# Designing a minibinder for a Roseobacteraceae DUF2190 protein

The target is a DUF2190 domain-containing protein from Roseobacteraceae, possibly a single domain of it.

Target sequence: MGPLLSSISILPITVTLTGDVSAHRFVTVAGAQAGDGDAVLGVSHNDEVSGRAVAVDVIGVRDMIAGAAIAQGVEVQSDANGQPITRAAGTAAGRALTAAANPGDIVKILIK

Starting binder: GRRLLQGWNLNKDSDDYAEQVIEKIEEAIEIILKFQEENPDKEGLEFEITLDPKEGEMMLWVDD

Here is the predicted structure of the unmutated complex.
């Protein structure tokens, strides 16, 4: 396992997609990019189109682009774009290991 | 080359589909551990879990 400056892929699974997915987004068990508050299987490794396969980290640490400001240590949920935001009413998708001051900032997300 | 160790057919239309996916991932991990115990002399083993939600298929592969 490399240093924490890069992603830690502990348990990737290969998912044949049913919808288009952007890199580093939450993915559902249906093989689609997660929507607002959706239950999450894991985080995609790369952009991929419906019908093709992508690796999805089910357990690990992945750099993601925050959908909103996130305090370090909080649980996150998916927003409408499959990006992490502070958990409110949605299903927990992971936990922020670092903070994001603004939407668009890089945040390290623990996926379990 | 890559070969199949285990396959599962999931009921993709059931209310517990997500639970089935998680259950089979856990079972796949147990199979991996047992395979390694039974083959202690094998080196360079790579395992892959694949999920095809449209077909309701999950498979565990080994590349040894």
């Amino acid at each position: 396992m490399g240093p924490l400056l890069s992603s830690i892929s502990i348990l990737p699974i290969t998912v044949t997609l049913t919808g288009d997915v952007s890199a580093h987004r939450f993915v559902t068990v249906a093989g689609a990019q997660a929507g607002d508050g959706d239950a999450v299987l894991g985080v995609s490794h790369n952009d991929e189109v419906s019908g093709r396969a992508v690796a999805v980290d089910v357990i690990g640490v992945r750099d993601m682009i925050a959908g909103a400001a996130i305090a370090q240590g909080v649980e996150v949920q998916s927003d409408a774009n499959g990006q992490p935001i502070t958990r409110a009413a949605g299903t927990a998708a992971g936990r922020a290991l670092t903070a994001a001051a603004n939407p668009g900032d890089i945040v390290k997300i623990l996926i379990k | 080359g890559r070969r199949l160790l285990q396959g599962w057919n999931l009921n993709k239309d059931s209310d517990d589909y997500a639970e089935q996916v998680i259950e089979k991932i856990e079972e796949a991990i147990e199979i991996i551990l047992k395979f390694q115990e039974e083959n202690p002399d094998k080196e360079g083993l790579e395992f892959e879990i694949t999920l095809d939600p449209k077909e309701g298929e999950m498979m565990l592969w080994v590349d040894d």

The target's site comprises strand residues Leu11, Ile13, Thr14, Val15, Thr16, Leu41 and Val58, and loop residues Thr18, Val29, Ala30 and Gly31. The 64-residue binder meets it with its first helix, its second strand and the following loop.

All structures and binding effects here are predicted by computation, not measured experimentally. Each step alters the parent sequence, the best binder so far, and substitutions always refer to the binder.

## Step 1: p.Val21Ile/p.Ile25Met/p.Leu51Ile

Problem: Binder helix residue Val21 packs against target Val29, while Ile25 grazes target Leu11, Ile13 and Leu41. Binder Leu51 rests on target Ile13 and Val15, and its backbone hydrogen-bonds to Thr14 and Thr16. What do these hydrophobic swaps do?

Solution: They are predicted to diminish binding sharply, leaving no reliable pose. Shape may matter as much as hydrophobicity here, though no single substitution can be blamed.

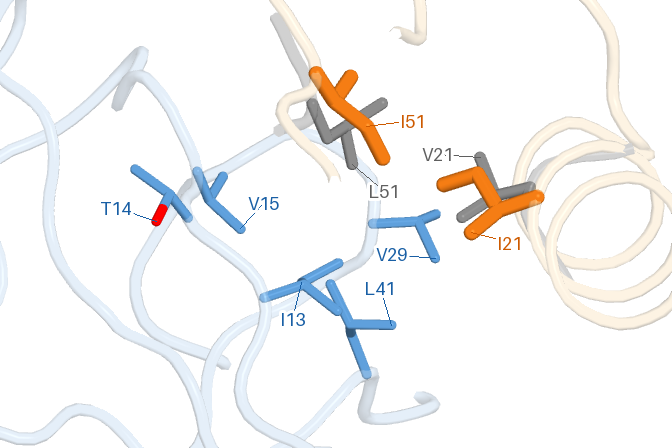
p.Leu51Ile and p.Val21Ile overlaid on the parent's pose near target Ile13, Val15 and Val29, with old side chains gray, new ones orange and target residues blue. Throughout, dashed lines are the polar contacts of just the one model drawn; the text counts only contacts that most of the models share.

## Step 2: p.Tyr17Trp/p.Leu51Asp/p.Lys54Arg

Problem: Binder Tyr17, in the helix, lies against target Val29 and hydrogen-bonds to its backbone. Binder Leu51 covers target Ile13 and Val15, and loop residue Lys54 brushes target Thr18. How does this variant compare?

Solution: It scores far below the parent sequence and cannot be placed confidently. Aspartate's charge probably suits the hydrophobic patch poorly, and tryptophan lacks tyrosine's hydroxyl.

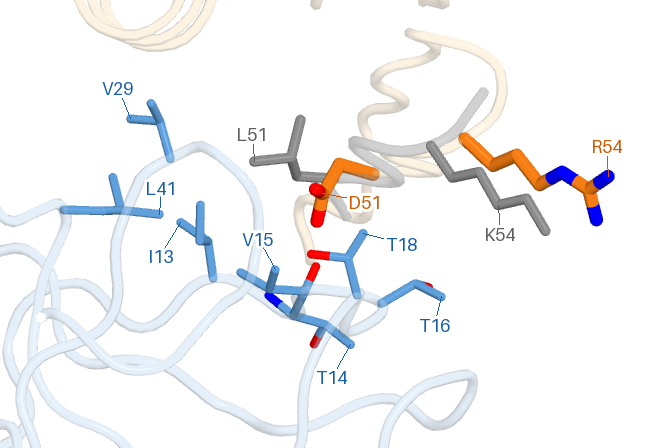
p.Leu51Asp and p.Lys54Arg overlaid on the parent's pose near target Ile13, Val15 and Thr18.

## Step 3: p.Asp41Glu

Problem: Binder Asp41 sits in a loop without lasting target contact. Does a longer acid matter?

Solution: Predicted binding is essentially unchanged, so the parent stays. Glu41 keeps the charge and likewise makes no steady contact.

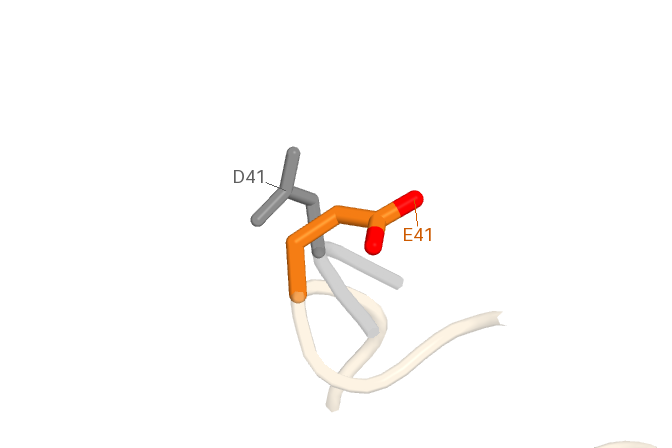
p.Asp41Glu, with no target residue near enough to draw.

## Step 4: p.Lys34Gln

Problem: Binder helix residue Lys34 has no steady partner on the target. What follows from removing its charge?

Solution: The variant scores level with the parent and is not kept. Gln34 also stays off the target. Binder Ile25 now packs against target Ile13, without evident benefit.

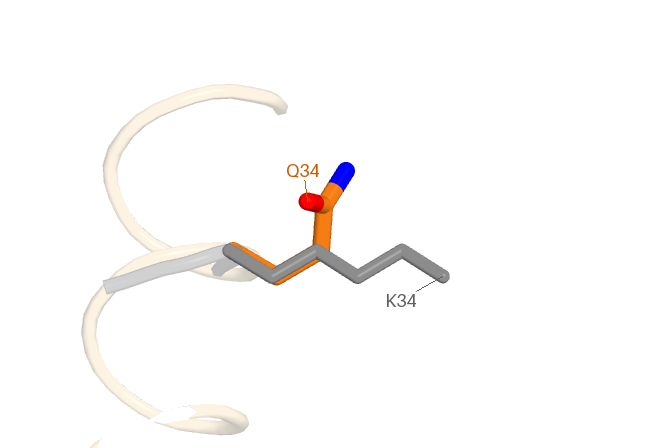
p.Lys34Gln, with no target residue within drawing range.

## Step 5: p.Ala18Phe

Problem: Binder Ala18, in the helix, touches target Val29. What does an aromatic ring do here?

Solution: Predicted binding holds about steady, and the parent remains. Phe18 reaches target Val29, Ala39 and Val40. Target Ile13 gains packing from binder Ile25 but loses it from Leu51, so the changes may offset each other.

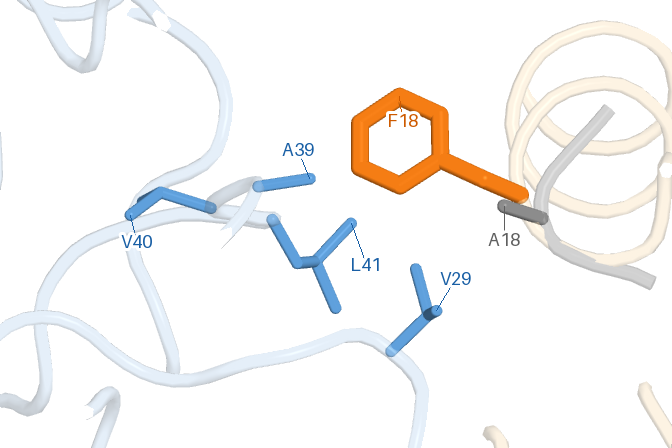
p.Ala18Phe beside target Val29, Ala39, Val40 and Leu41.

## Step 6: p.Ile25Asn/p.Glu48Ile/p.Leu51Met

Problem: Binder Ile25 skims target Leu11, Ile13 and Leu41. On the binder's strand, Glu48 hydrogen-bonds to target Thr14, and Leu51 contacts Ile13 and Val15. What is the combined effect?

Solution: The variant is expected to be a weaker binder, and its pose is uncertain. Isoleucine cannot make glutamate's side-chain hydrogen bond, and asparagine is polar for such hydrophobic surroundings; either could contribute.

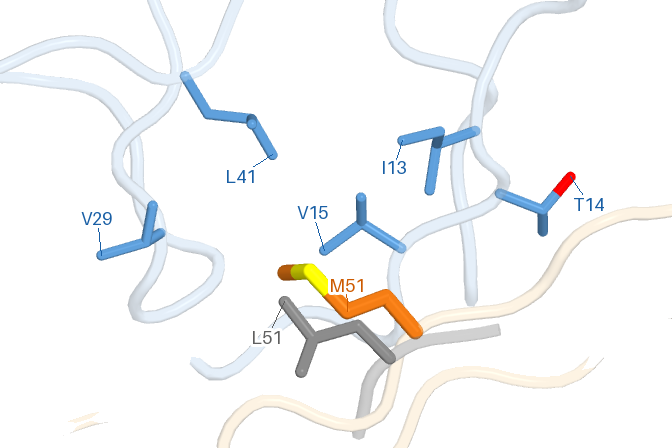
p.Leu51Met near target Ile13, Val15 and Leu41.

## Step 7: p.Tyr17Leu

Problem: Binder Tyr17 both packs against and hydrogen-bonds to target Val29. How does leucine fare?

Solution: This is a predicted loss, with no dependable pose. Leucine is hydrophobic but has neither ring nor hydroxyl, suggesting that tyrosine's shape, its hydrogen bond or both matter.

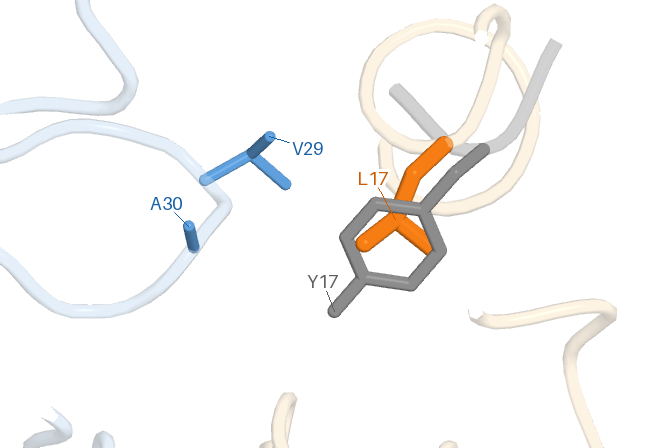
p.Tyr17Leu beside target Val29 and Ala30.

## Step 8: p.Tyr17Val/p.Ile29Val/p.Asp52Trp

Problem: Binder Tyr17 engages target Val29, helix residue Ile29 just reaches target Leu11, and strand residue Asp52 lies against target Thr16. What happens when their sizes change?

Solution: A large loss is predicted, and the binder's placement is unresolved. Removing tyrosine may explain part of it, as in step 7; the other effects cannot be separated.

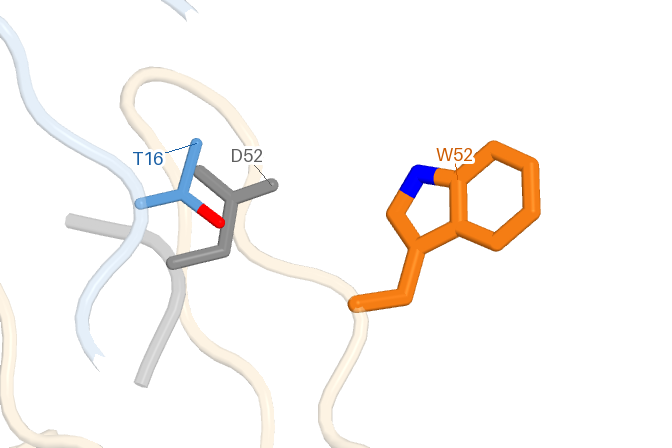
p.Asp52Trp overlaid on the parent's pose beside target Thr16.

## Step 9: p.Pro53Val

Problem: Binder Pro53, in the loop after the strand, nestles against target Val15 and Ala30. What does similarly sized valine do?

Solution: It is predicted to diminish binding, and no trustworthy pose emerges. Proline's ring restricts the backbone and may hold this loop in a shape that fits the target.

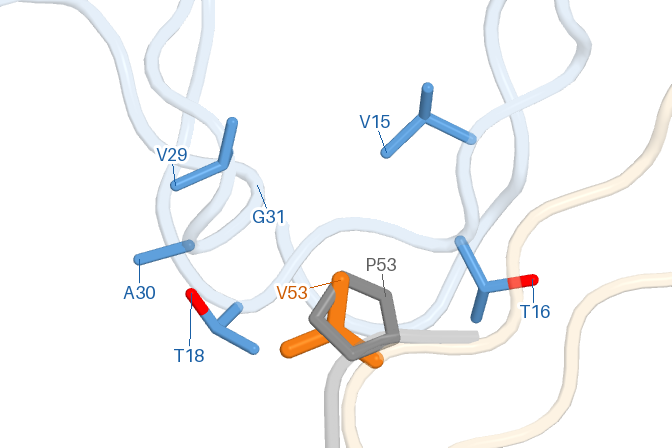
p.Pro53Val near target Val15, Thr16 and Ala30.

## Step 10: p.Tyr17Ile/p.Ile49Ser/p.Asp52Leu

Problem: Binder Tyr17 contacts target Val29, and Asp52 contacts target Thr16. Binder strand residue Ile49 packs against target Ile13 and pairs its backbone with Thr14. Where does this variant rank?

Solution: It scores far below the parent, without a convincing pose. Tyrosine is gone again, and small, polar serine probably covers target Ile13 poorly.

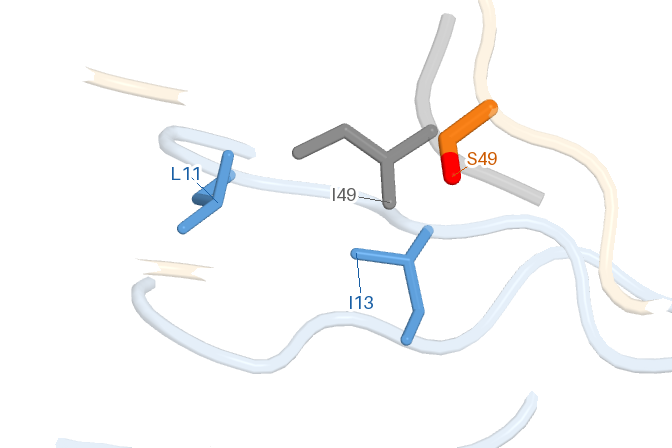
p.Ile49Ser overlaid on the parent's pose near target Leu11 and Ile13.

## Step 11: p.Thr50Val/p.Leu51Arg/p.Pro53Ile

Problem: Binder strand residue Thr50 leans on target Thr14, Leu51 on Ile13 and Val15, and Pro53 on Val15 and Ala30. What does changing all three do?

Solution: A much weaker binder is expected, with no settled pose. Plausible causes include arginine's charge on a hydrophobic patch and the loss of proline's rigidity.

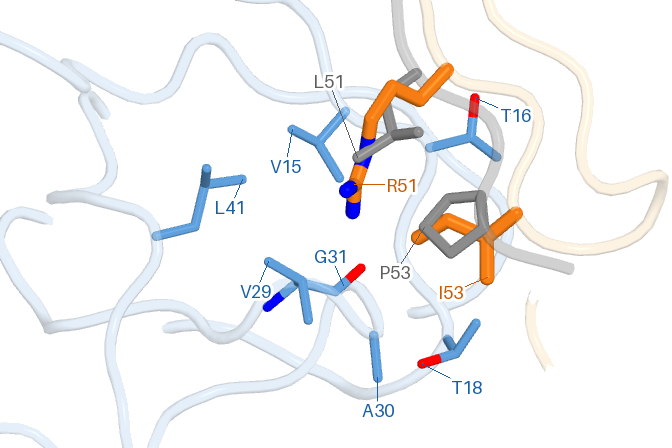
p.Leu51Arg and p.Pro53Ile overlaid on the parent's pose near target Val15, Ala30 and Leu41.

## Step 12: p.Ile32Glu/p.Lys34Gln/p.Trp61Phe

Problem: Binder Ile32 and Lys34 lie in the helix and Trp61 in the third strand, none steadily touching the target. What is the result?

Solution: The combination is predicted to boost binding greatly and becomes the parent sequence. The new residues make no steady contact either. Target Ile13 gains packing from binder Ile25 and loses it from Leu51, but that also happens in step 5, so contacts do not explain the gain. An effect on the binder's own fold is possible. p.Lys34Gln alone is neutral, and neither other substitution is tested singly.

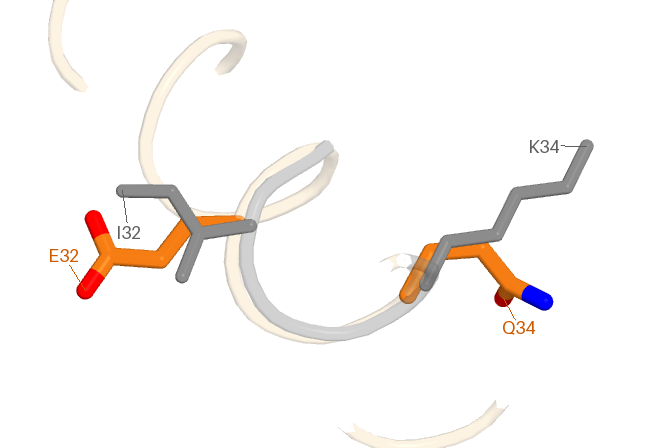
p.Ile32Glu and p.Lys34Gln, with no target residue close enough to show.

## Step 13: p.Phe35Tyr/p.Glu46Gly/p.Thr50Glu

Problem: Binder Phe35, in the helix, and Glu46, in the second strand, lack steady target contacts; Thr50 touches target Thr14. How does the variant compare with the new parent?

Solution: It scores far lower. Glu50 still touches target Thr14, and Tyr35 and Gly46 stay clear, so contacts offer no explanation. Glycine's flexibility and the loss of strand-favoring threonine might destabilize the pairing strand.

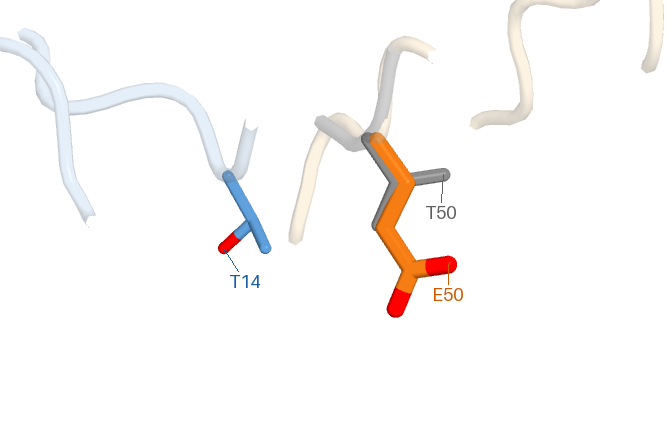
p.Thr50Glu beside target Thr14.

## Step 14: p.Glu26Asp/p.Glu32Ile/p.Asp52Val

Problem: Binder helix residues Glu26 and Glu32 have no lasting target contact, while Asp52 meets target Thr16. What do these substitutions bring?

Solution: They bring a large predicted loss, although Val52 still meets target Thr16 and the others remain off the target. Undoing p.Ile32Glu may contribute, as may aspartate's low helix propensity, but neither is isolated.

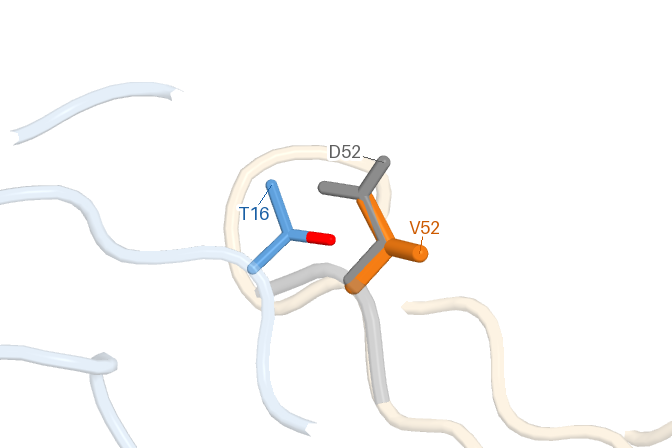
p.Asp52Val beside target Thr16.

## Step 15: p.Glu48Ser/p.Ile49Leu/p.Pro53Val

Problem: Binder Glu48 hydrogen-bonds to target Thr14, Ile49 rests on Ile13, and Pro53 fits against Val15 and Ala30. How does this set fare?

Solution: It is predicted to diminish binding severely, leaving the pose in doubt. p.Pro53Val is already unfavorable alone in step 9, and serine may be too short to reach target Thr14.

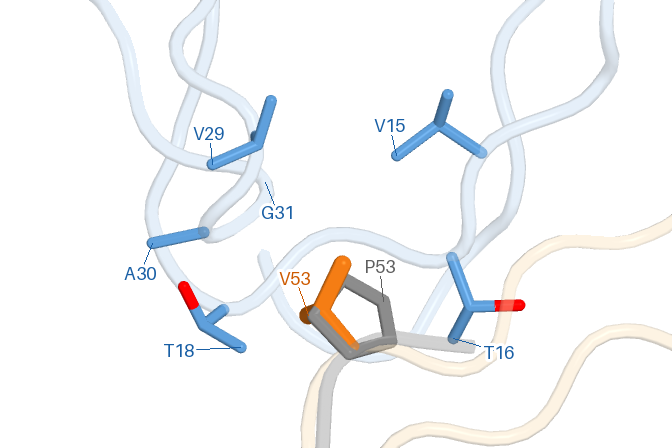
p.Pro53Val near target Val15, Thr18 and Ala30.

## Step 16: p.Ile29Thr

Problem: Binder Ile29, in the helix, makes only glancing contact with target Leu11. What does smaller, more polar threonine do?

Solution: The result is a predicted gain, and the substitution is kept. Thr29 packs against target Leu11. Its methyl group may fit there more comfortably while its hydroxyl stays accessible to water.

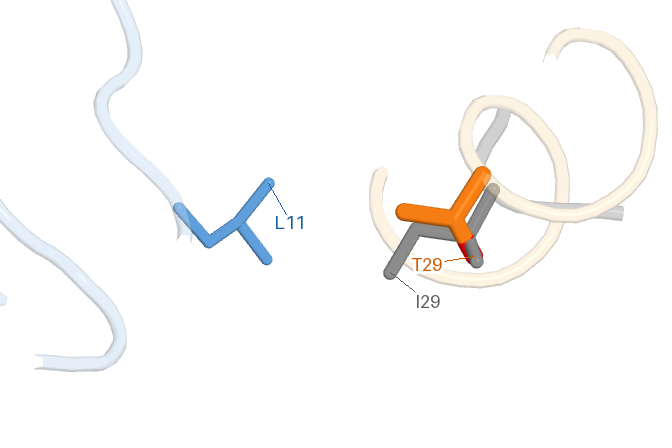
p.Ile29Thr beside target Leu11.

## The resulting design

The best design carries p.Ile29Thr/p.Ile32Glu/p.Lys34Gln/p.Trp61Phe. It scores far above the start, with a confidently predicted interface.

Final binder: GRRLLQGWNLNKDSDDYAEQVIEKIEEATEIELQFQEENPDKEGLEFEITLDPKEGEMMLFVDD

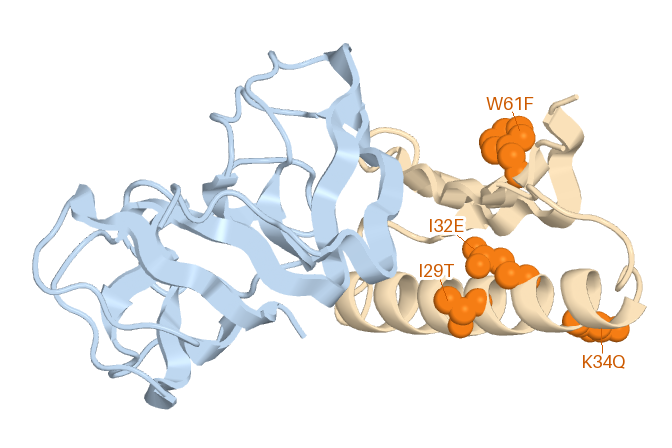
The whole final complex, with the target pale blue, the binder pale orange and side chains that differ from the start as orange spheres.

## What this target wants

The predictions favor a binder strand whose backbone pairs with target Thr14 and Thr16. Hydrophobic Ile49 and Leu51 cover target Ile13 and Val15, Glu48 hydrogen-bonds to Thr14, and Asp52 rests on Thr16. Rigid Pro53 then meets target Val15 and Ala30.

On the binder's helix, they favor Tyr17 for packing and hydrogen bonding at target Val29, supported by nonpolar Ala18 and Val21; position 18 also tolerates phenylalanine. Hydrophobic Ile25 covers target Leu11 and Ile13, and small Thr29 adds packing on Leu11. Away from the interface, Glu32, Gln34 and Phe61 are favored as a set.

The predictions argue against replacing binder Tyr17 or Pro53, since single substitutions at each score lower. They also discourage charge at position 51 and other changes along the pairing strand, though that evidence comes only from combined substitutions.